# Side-chain requirements for an antibody Fv against a bacterial S4 domain protein

A surface that interleaves acidic and basic side chains with prolines, aromatic rings and exposed backbone poses an awkward chemical problem: a charge that complements one residue may repel its neighbour. The site examined here, on an RNA-binding S4 domain-containing protein from Pseudomonadota, was of this kind.

Target sequence: MRIDKWLFFARFIKARSQAAALVEAGEVQLNGRVVSKTAQAVKIGDVLVFPTGKRWRQVEVLDLGSRRGPAPEARTLYRELEPPPRPEDDFL

Starting Fv: VH: QVQLVQSGAEVKKPGSSVKVSCKASGYTFDMYPISWVRQAPGQGLEWIGGITIDKDATNYNAKFQGRVTITVDKSTTTAYMELSSLRSEDTAVYFCARLIFIDYTYGMLVWGQGTTVTVSS VL: DIQMTQSPSSLSASVGDRVTITCKASQSIYNNLAWYQQKPGKAPKFLIYAASNRNSGVPDRFSGSGSGTDFTLTISSLQPEDFATYFCQQSDLRTSTFGQGTKLEIK

A model of the two together, with the target as the first chain:
Amino acid sequence: MRIDKWLFFARFIKARSQAAALVEAGEVQLNGRVVSKTAQAVKIGDVLVFPTGKRWRQVEVLDLGSRRGPAPEARTLYRELEPPPRPEDDFL
Amino acid sequence: QVQLVQSGAEVKKPGSSVKVSCKASGYTFDMYPISWVRQAPGQGLEWIGGITIDKDATNYNAKFQGRVTITVDKSTTTAYMELSSLRSEDTAVYFCARLIFIDYTYGMLVWGQGTTVTVSS
Amino acid sequence: DIQMTQSPSSLSASVGDRVTITCKASQSIYNNLAWYQQKPGKAPKFLIYAASNRNSGVPDRFSGSGSGTDFTLTISSLQPEDFATYFCQQSDLRTSTFGQGTKLEIK
């Protein structure tokens, strides 16, 4: 499944065009690499890192889904992980 | 698309200050640090400092501590670097760069076009 | 402060050659090393992060290796577009240091 479609189905981004724009801006990472193509395939077990609003998200893909369903259904598509720690939290 | 557009070239006298702007577009400005790097003619890259925008935290290369100030204006998605007490050795191209945190390290993913600052009497 | 020392400072090579550029840190930086490519009059381009991972869109002929203090960038078969200056960087936002650069010229 396309990464922009999955972000939309999982309800991280409200519009598919906005999900595509986030990918094109280099704001989405897949398994430790920046995604450059909006059509990048995602698979079950993949780990994604991306911002939503003022918050970093890290998620594991649990299911690809078949539609953009209601929020309880969308939450079944992924497992939330702790965002990766950033060095600025340890500034001297 | 993702762009960092810097202010135009500057010619300055020794002892003065310069303030370079870096207008960011096409991404979530607050979520990525901005670094400033300079390159003297025929020389390598020298890190000046950076700002972690969502934490409003600055870090400077000790070489520049005391005469550099890095700020942002979130409403215009613009970063600024001001260098005071200019000397001839401050003649360089000044770059801003958008950082990304990836695999527990940083990289300067997107760069501005550079701003030439010339310090001469 | 961590010092980054690149070798060689310049190098001449032909299209199709394999080249290796080295970078040495004055103390261990684990894998916190990035590589950049810069062409004359242009801003640097991000090539390698975490010592060995290619950034998106970077051709397979570029590879990075090393950890601790000793790092290498290898270009397996030079193309005409690869003639540029290459910089290593200790890649910590709080303190960041570039190597002095390696200029790769066509022979």

All structures and effects on binding were computed predictions rather than measurements. Antibody residues are marked VH or VL, and unmarked residues belong to the target; numbering is sequential along each chain. Each candidate was made from, and compared with, the best design so far, termed the reference.

(1) VH Met31→Phe amounted to a large downgrade in predicted binding. The methionine, in CDR-H1, had rested against Lys54, Arg55 and Trp56. A rigid ring may have fitted poorly where a flexible chain had lain, but the candidate could not be placed reliably and was set aside.

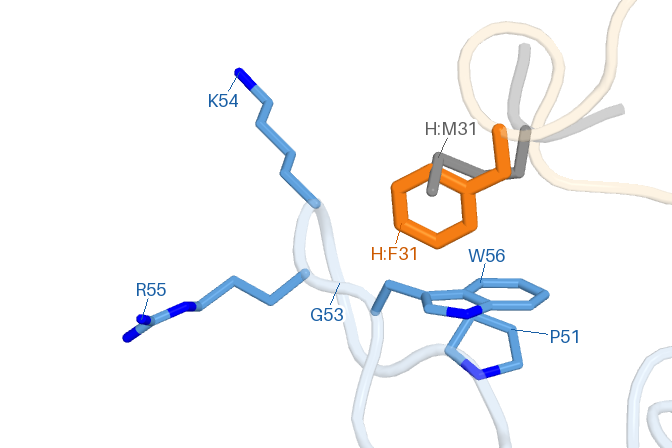
VH Met31→Phe near Lys54, Arg55 and Trp56, with the old side chain gray, the new one orange and target residues blue. The close-ups each come from a single predicted structure, whose polar contacts are dashed; the discussion ignores those that don't recur across predictions.

(2) In the VH Met31→Phe/Ala57→Lys candidate, interaction with the target was predicted to be strongly disfavoured. VH Ala57 had made no stable contact, and lysine there failed to rescue the phenylalanine replacement. Again no dependable binding geometry emerged.

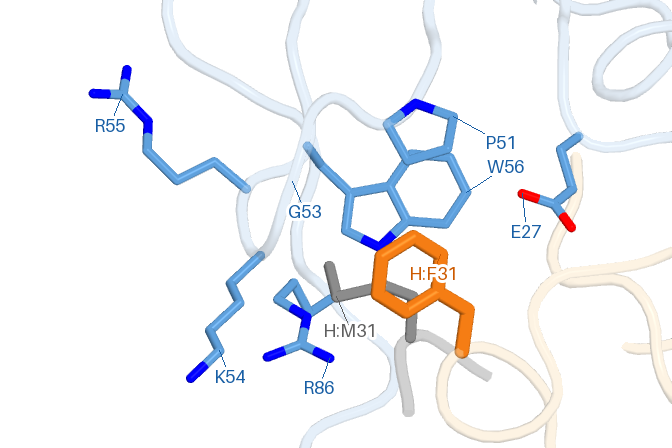
VH Met31→Phe with target Pro51, Lys54, Arg55 and Trp56.

(3) Applied to the reference, VH Lys55→Arg was roughly neutral for modelled binding. Arginine kept this CDR-H2 position's salt bridge to Asp89 and added one to Glu88, but also lay against Arg86. Attraction and repulsion may have cancelled, and lysine was retained.

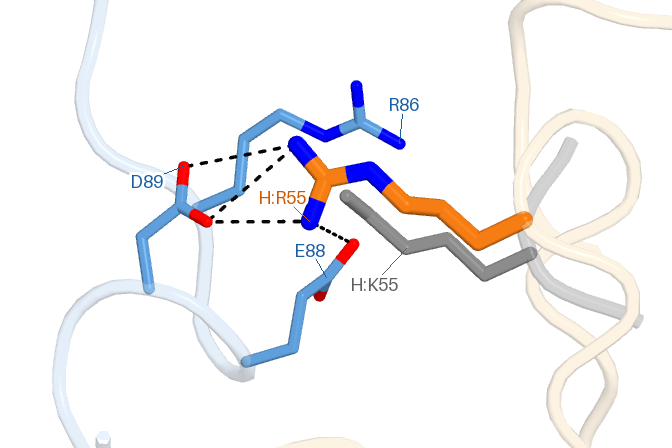
VH Lys55→Arg with target Arg86, Glu88 and Asp89.

(4) Under VH Asp103→Leu, the predicted interface became stronger. The CDR-H3 aspartate had lacked a steady partner, whereas leucine settled against Gly32. Glycine leaves its backbone accessible, and covering it plausibly outweighed a new approach of VH Lys55 to the like-charged Arg86. This candidate became the reference.

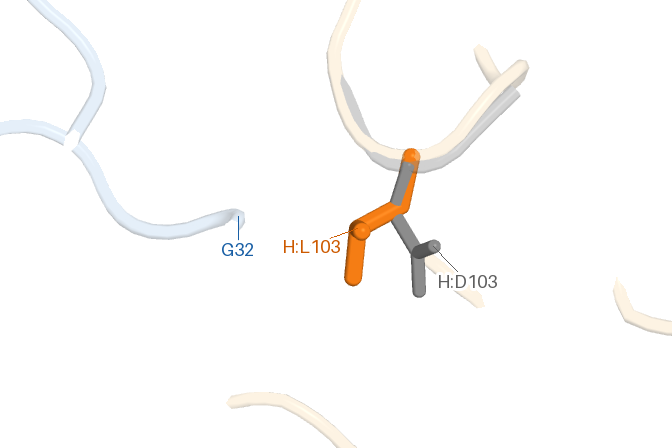
VH Asp103→Leu with target Gly32.

(5) VH Met31→Leu/Asp54→Glu was expected to make the Fv a much looser binder. Leucine preserved contact with Pro51, Lys54 and Trp56 but lost Arg55. The longer glutamate maintained the salt bridge to Arg86 while nearing the acidic Glu88. Either poorer packing or repulsion could have been responsible, and neither replacement was kept.

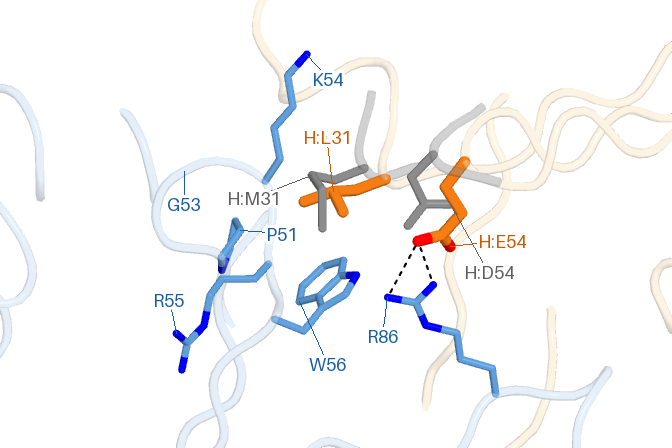
VH Met31→Leu/Asp54→Glu with target Lys54, Arg55, Trp56 and Arg86.

(6) VH Tyr32→Lys/Tyr104→Ser represented a severe downgrade in computed binding. VH Tyr32 had hydrogen-bonded to Glu27 and leaned on Trp56, while VH Tyr104 had covered Pro84 and Pro85. Removing both rings probably sacrificed useful packing, although the resulting complex was too uncertain to interpret.

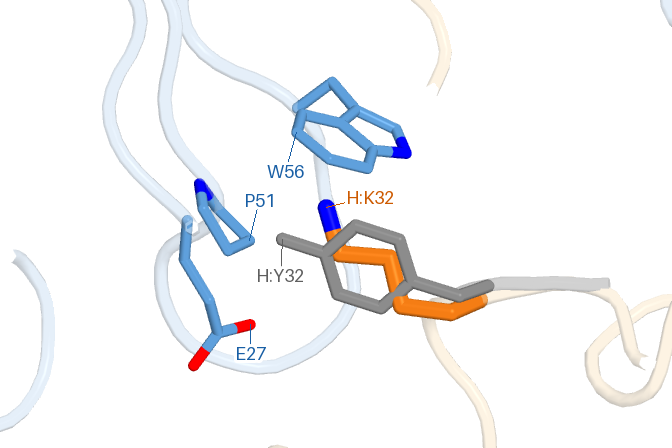
VH Tyr32→Lys, superimposed on the reference pose, with target Glu27, Pro51 and Trp56.

(7) With VL Leu93→Asn, the modelled interaction was disfavoured. The CDR-L3 leucine had no persistent contact, and asparagine merely grazed Asp90. The cost appeared indirect: VH Phe101 lost contact with Arg86, VH Tyr104 with Pro84, and VH Tyr106 gave up its hydrogen bond to Glu88. Leucine stayed.

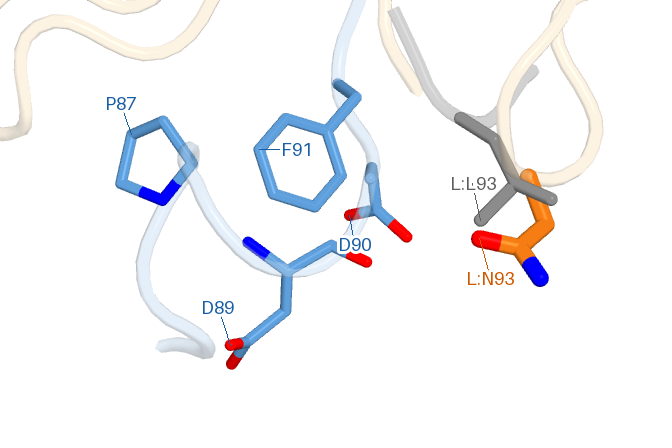
VL Leu93→Asn with target Pro87, Asp90 and Phe91.

(8) Introduced into the reference, VH Asp30→Glu/Tyr32→His favoured predicted binding. At VH position 30, a salt bridge to Lys54 gave way to simple packing, while histidine preserved the tyrosine's hydrogen bond to Glu27 and contact with Trp56. VH Arg98 gained a hydrogen bond to the Gly26 backbone, suggesting a closer fit, though neither replacement could be credited alone. Both entered the new reference.

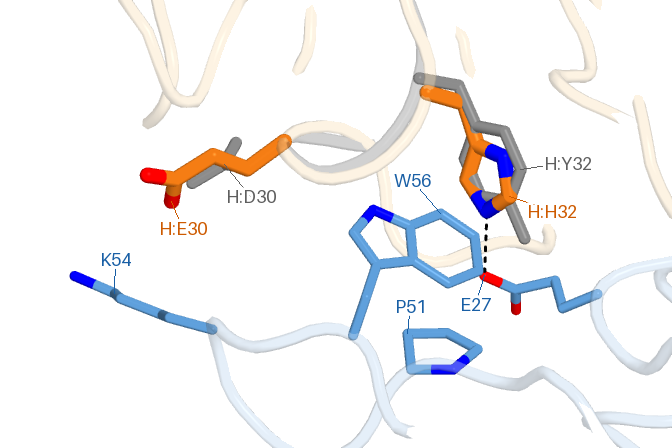
VH Asp30→Glu/Tyr32→His with target Glu27, Lys54 and Trp56.

(9) Under VH Thr28→Ser/Thr52→Ala, the computed interface became neither appreciably stronger nor weaker. Serine reproduced the backbone and side-chain hydrogen bonds to Glu27. Alanine still touched Glu88 but could not hydrogen-bond to it, and VH Glu30 parted from Lys54. These losses were apparently minor, or offset by VH Lys55 leaving Arg86. The reference stood.

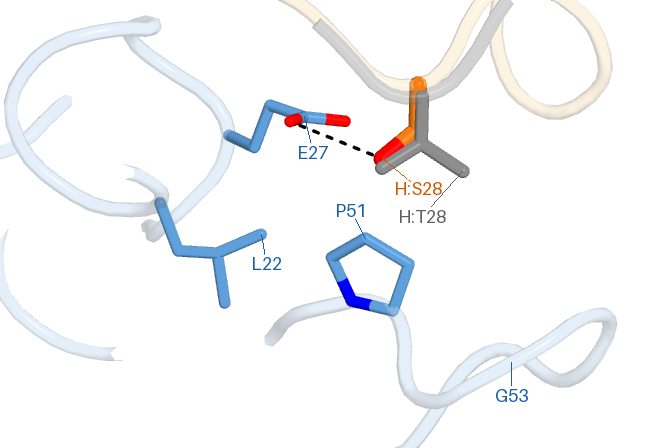
VH Thr28→Ser with target Leu22, Glu27 and Pro51.

(10) VH Tyr27→Lys/Arg98→Tyr was predicted to loosen binding greatly, and no credible pose was found. VH Tyr27 had lain against Glu27, and VH Arg98 had hydrogen-bonded to the backbone of Ala25 and Gly26. Tyrosine would hardly reproduce arginine's spread of donors, but the lost ring at VH position 27 may also have mattered.

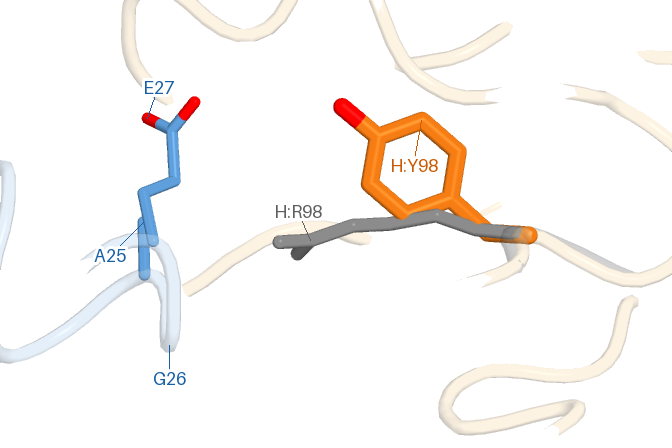
VH Arg98→Tyr, superimposed on the reference pose, with target Ala25, Gly26 and Glu27.

(11) VH Thr52→Ala/Ala57→Lys could be regarded as essentially neutral for predicted binding. Alanine this time lost Glu88 altogether, and lysine only brushed Glu88 and Leu92. Together with candidate 9, this suggested that the threonine's hydrogen bond was dispensable. The pair was not adopted.

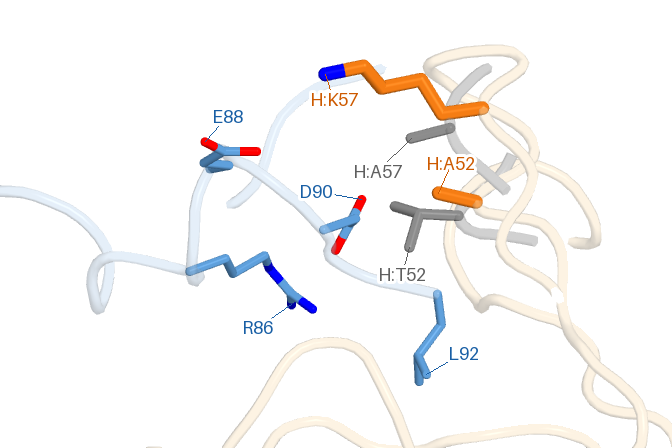
VH Thr52→Ala/Ala57→Lys with target Glu88 and Leu92.

(12) In the VH Pro33→Ile candidate, interaction was computed to be disfavoured. Proline had scarcely reached Glu88, whereas isoleucine met Pro87, and VH Met31 gained a backbone hydrogen bond to Trp56. VH Glu30 and VH Thr52 lost their contacts, but similar losses had been tolerated in candidate 11, so the contacts did not explain the result. Proline, which may have shaped CDR-H1, was kept.

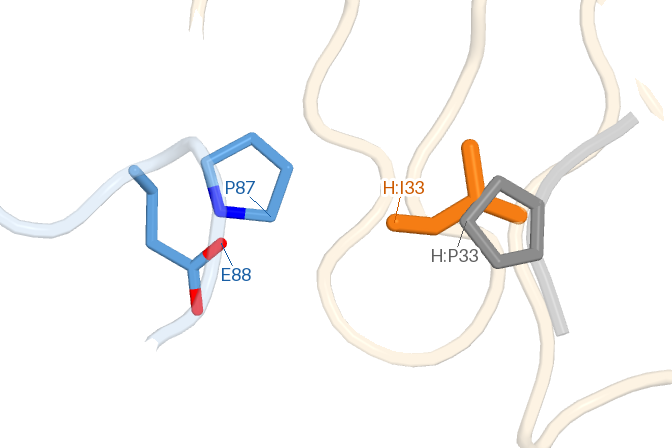
VH Pro33→Ile with target Pro87 and Glu88.

(13) Applied to the reference, VL Tyr49→Val/Arg94→Trp disfavoured modelled binding. Tryptophan extended the arginine's contact with Phe91 to Pro87 and Glu88, but valine abandoned the framework tyrosine's hydrogen bond to the Gly32 backbone. VL Ser56 also shifted its hydrogen bond from Ser36 to the Val34 backbone. The added packing seemingly did not compensate, and both replacements were dropped.

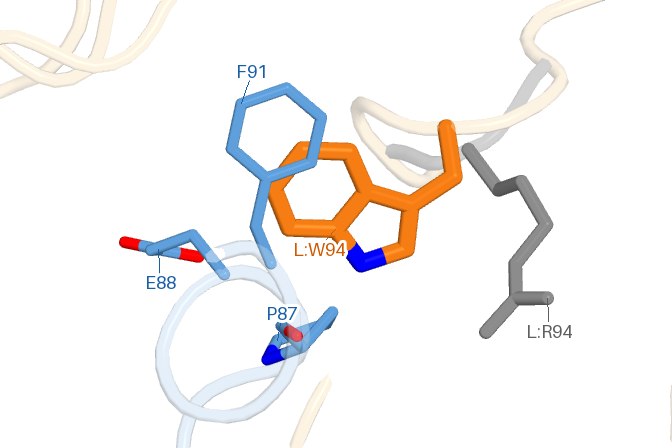
VL Arg94→Trp with target Pro87, Glu88 and Phe91.

(14) Under VH Leu103→Asp/VL Tyr49→Lys, the predicted interface became far weaker. Aspartate no longer covered Gly32, lysine only skimmed it in place of the tyrosine's hydrogen bond, and VH Ile102 lost Arg33. Read alongside candidates 4 and 13, this implied that the loop preferred uncharged partners in close contact.

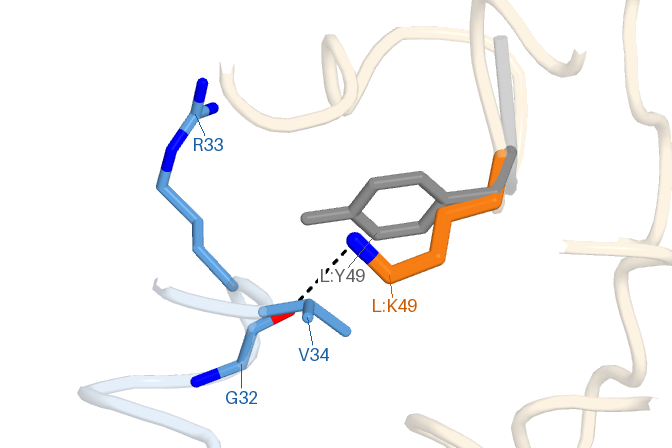
VL Tyr49→Lys with target Gly32, Arg33 and Val34.

(15) VH Glu30→Thr/Lys55→Asp was expected to yield a far looser binder. VH Glu30 had touched Lys54, and VH Lys55 had paired with Asp89. Reversing the latter charge beside Glu88 and Asp89 plausibly caused repulsion, but there was no reliable structure, or separate trial of either replacement, to confirm it.

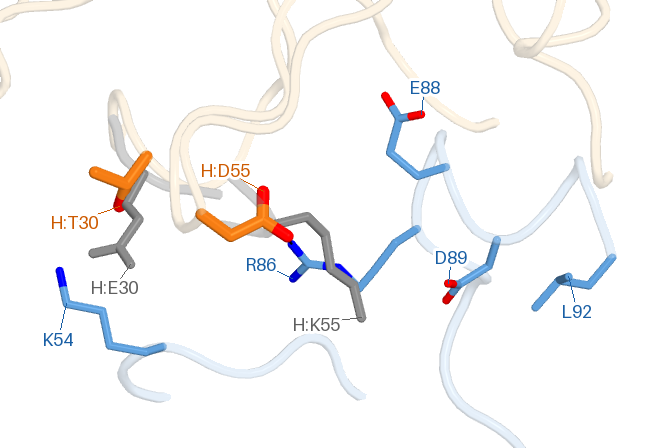
VH Glu30→Thr/Lys55→Asp with target Lys54, Arg86, Glu88 and Asp89.

(16) VH Asp54→Leu/VL Arg94→Thr amounted to a nearly neutral change in computed binding. Leucine exchanged the salt bridge with Arg86 for packing against target Lys54, and threonine maintained contact with Phe91. Neither original charge appeared essential, and the reference was unchanged.

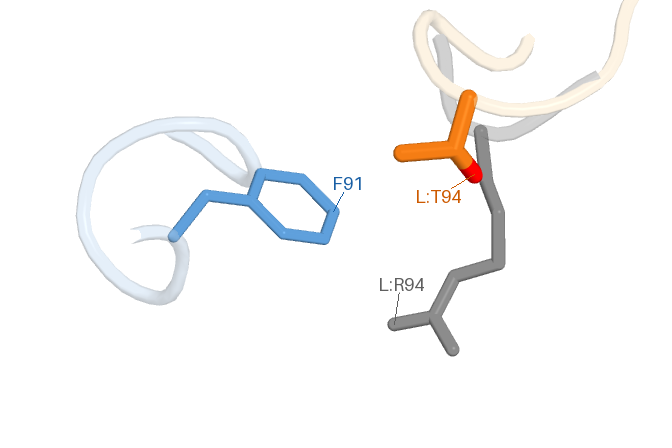
VL Arg94→Thr with target Phe91.

The best design overall was candidate 8, which carried VH Asp30→Glu/Tyr32→His/Asp103→Leu. It was predicted to bind far better than the starting Fv, with moderate confidence in the modelled interface.

Final Fv: VH: QVQLVQSGAEVKKPGSSVKVSCKASGYTFEMHPISWVRQAPGQGLEWIGGITIDKDATNYNAKFQGRVTITVDKSTTTAYMELSSLRSEDTAVYFCARLIFILYTYGMLVWGQGTTVTVSS VL: DIQMTQSPSSLSASVGDRVTITCKASQSIYNNLAWYQQKPGKAPKFLIYAASNRNSGVPDRFSGSGSGTDFTLTISSLQPEDFATYFCQQSDLRTSTFGQGTKLEIK

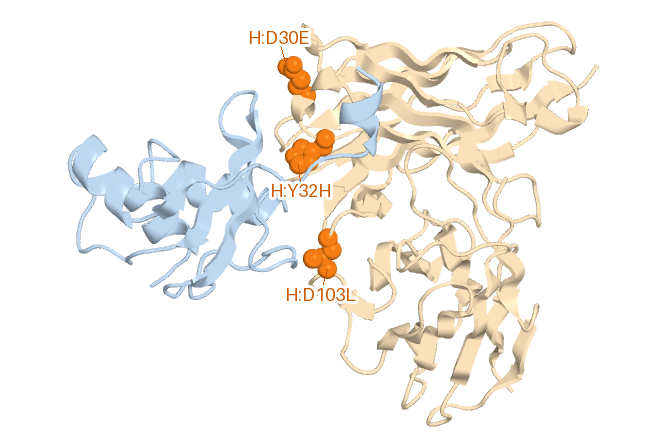
The final complex, with the target pale blue, the Fv pale orange and side chains that differ from the start as orange spheres.

Taken together, the predictions favoured a binder that covered the Gly32 loop, with a hydrophobic side chain at VH 103 and a hydrogen-bonding tyrosine at VL 49. Around Glu27 and Trp56 they favoured flexible methionine at VH 31, histidine at VH 32 together with glutamate at VH 30, and arginine at VH 98 to engage the target backbone; either threonine or serine served at VH 28. The stretch from Pro84 to Glu88 was met by the rings of VH Phe101, VH Tyr104 and VH Tyr106, none of them varied alone, and Asp89 by lysine or arginine at VH 55. VH 52, VH 54 and VL 94 tolerated some replacements.

The predictions argued against phenylalanine at VH 31, isoleucine for VH Pro33 and asparagine for VL Leu93. On the weaker evidence of paired replacements, they also argued against an acid at VH 55, a longer acid at VH 54, and lysine in place of the interface tyrosines.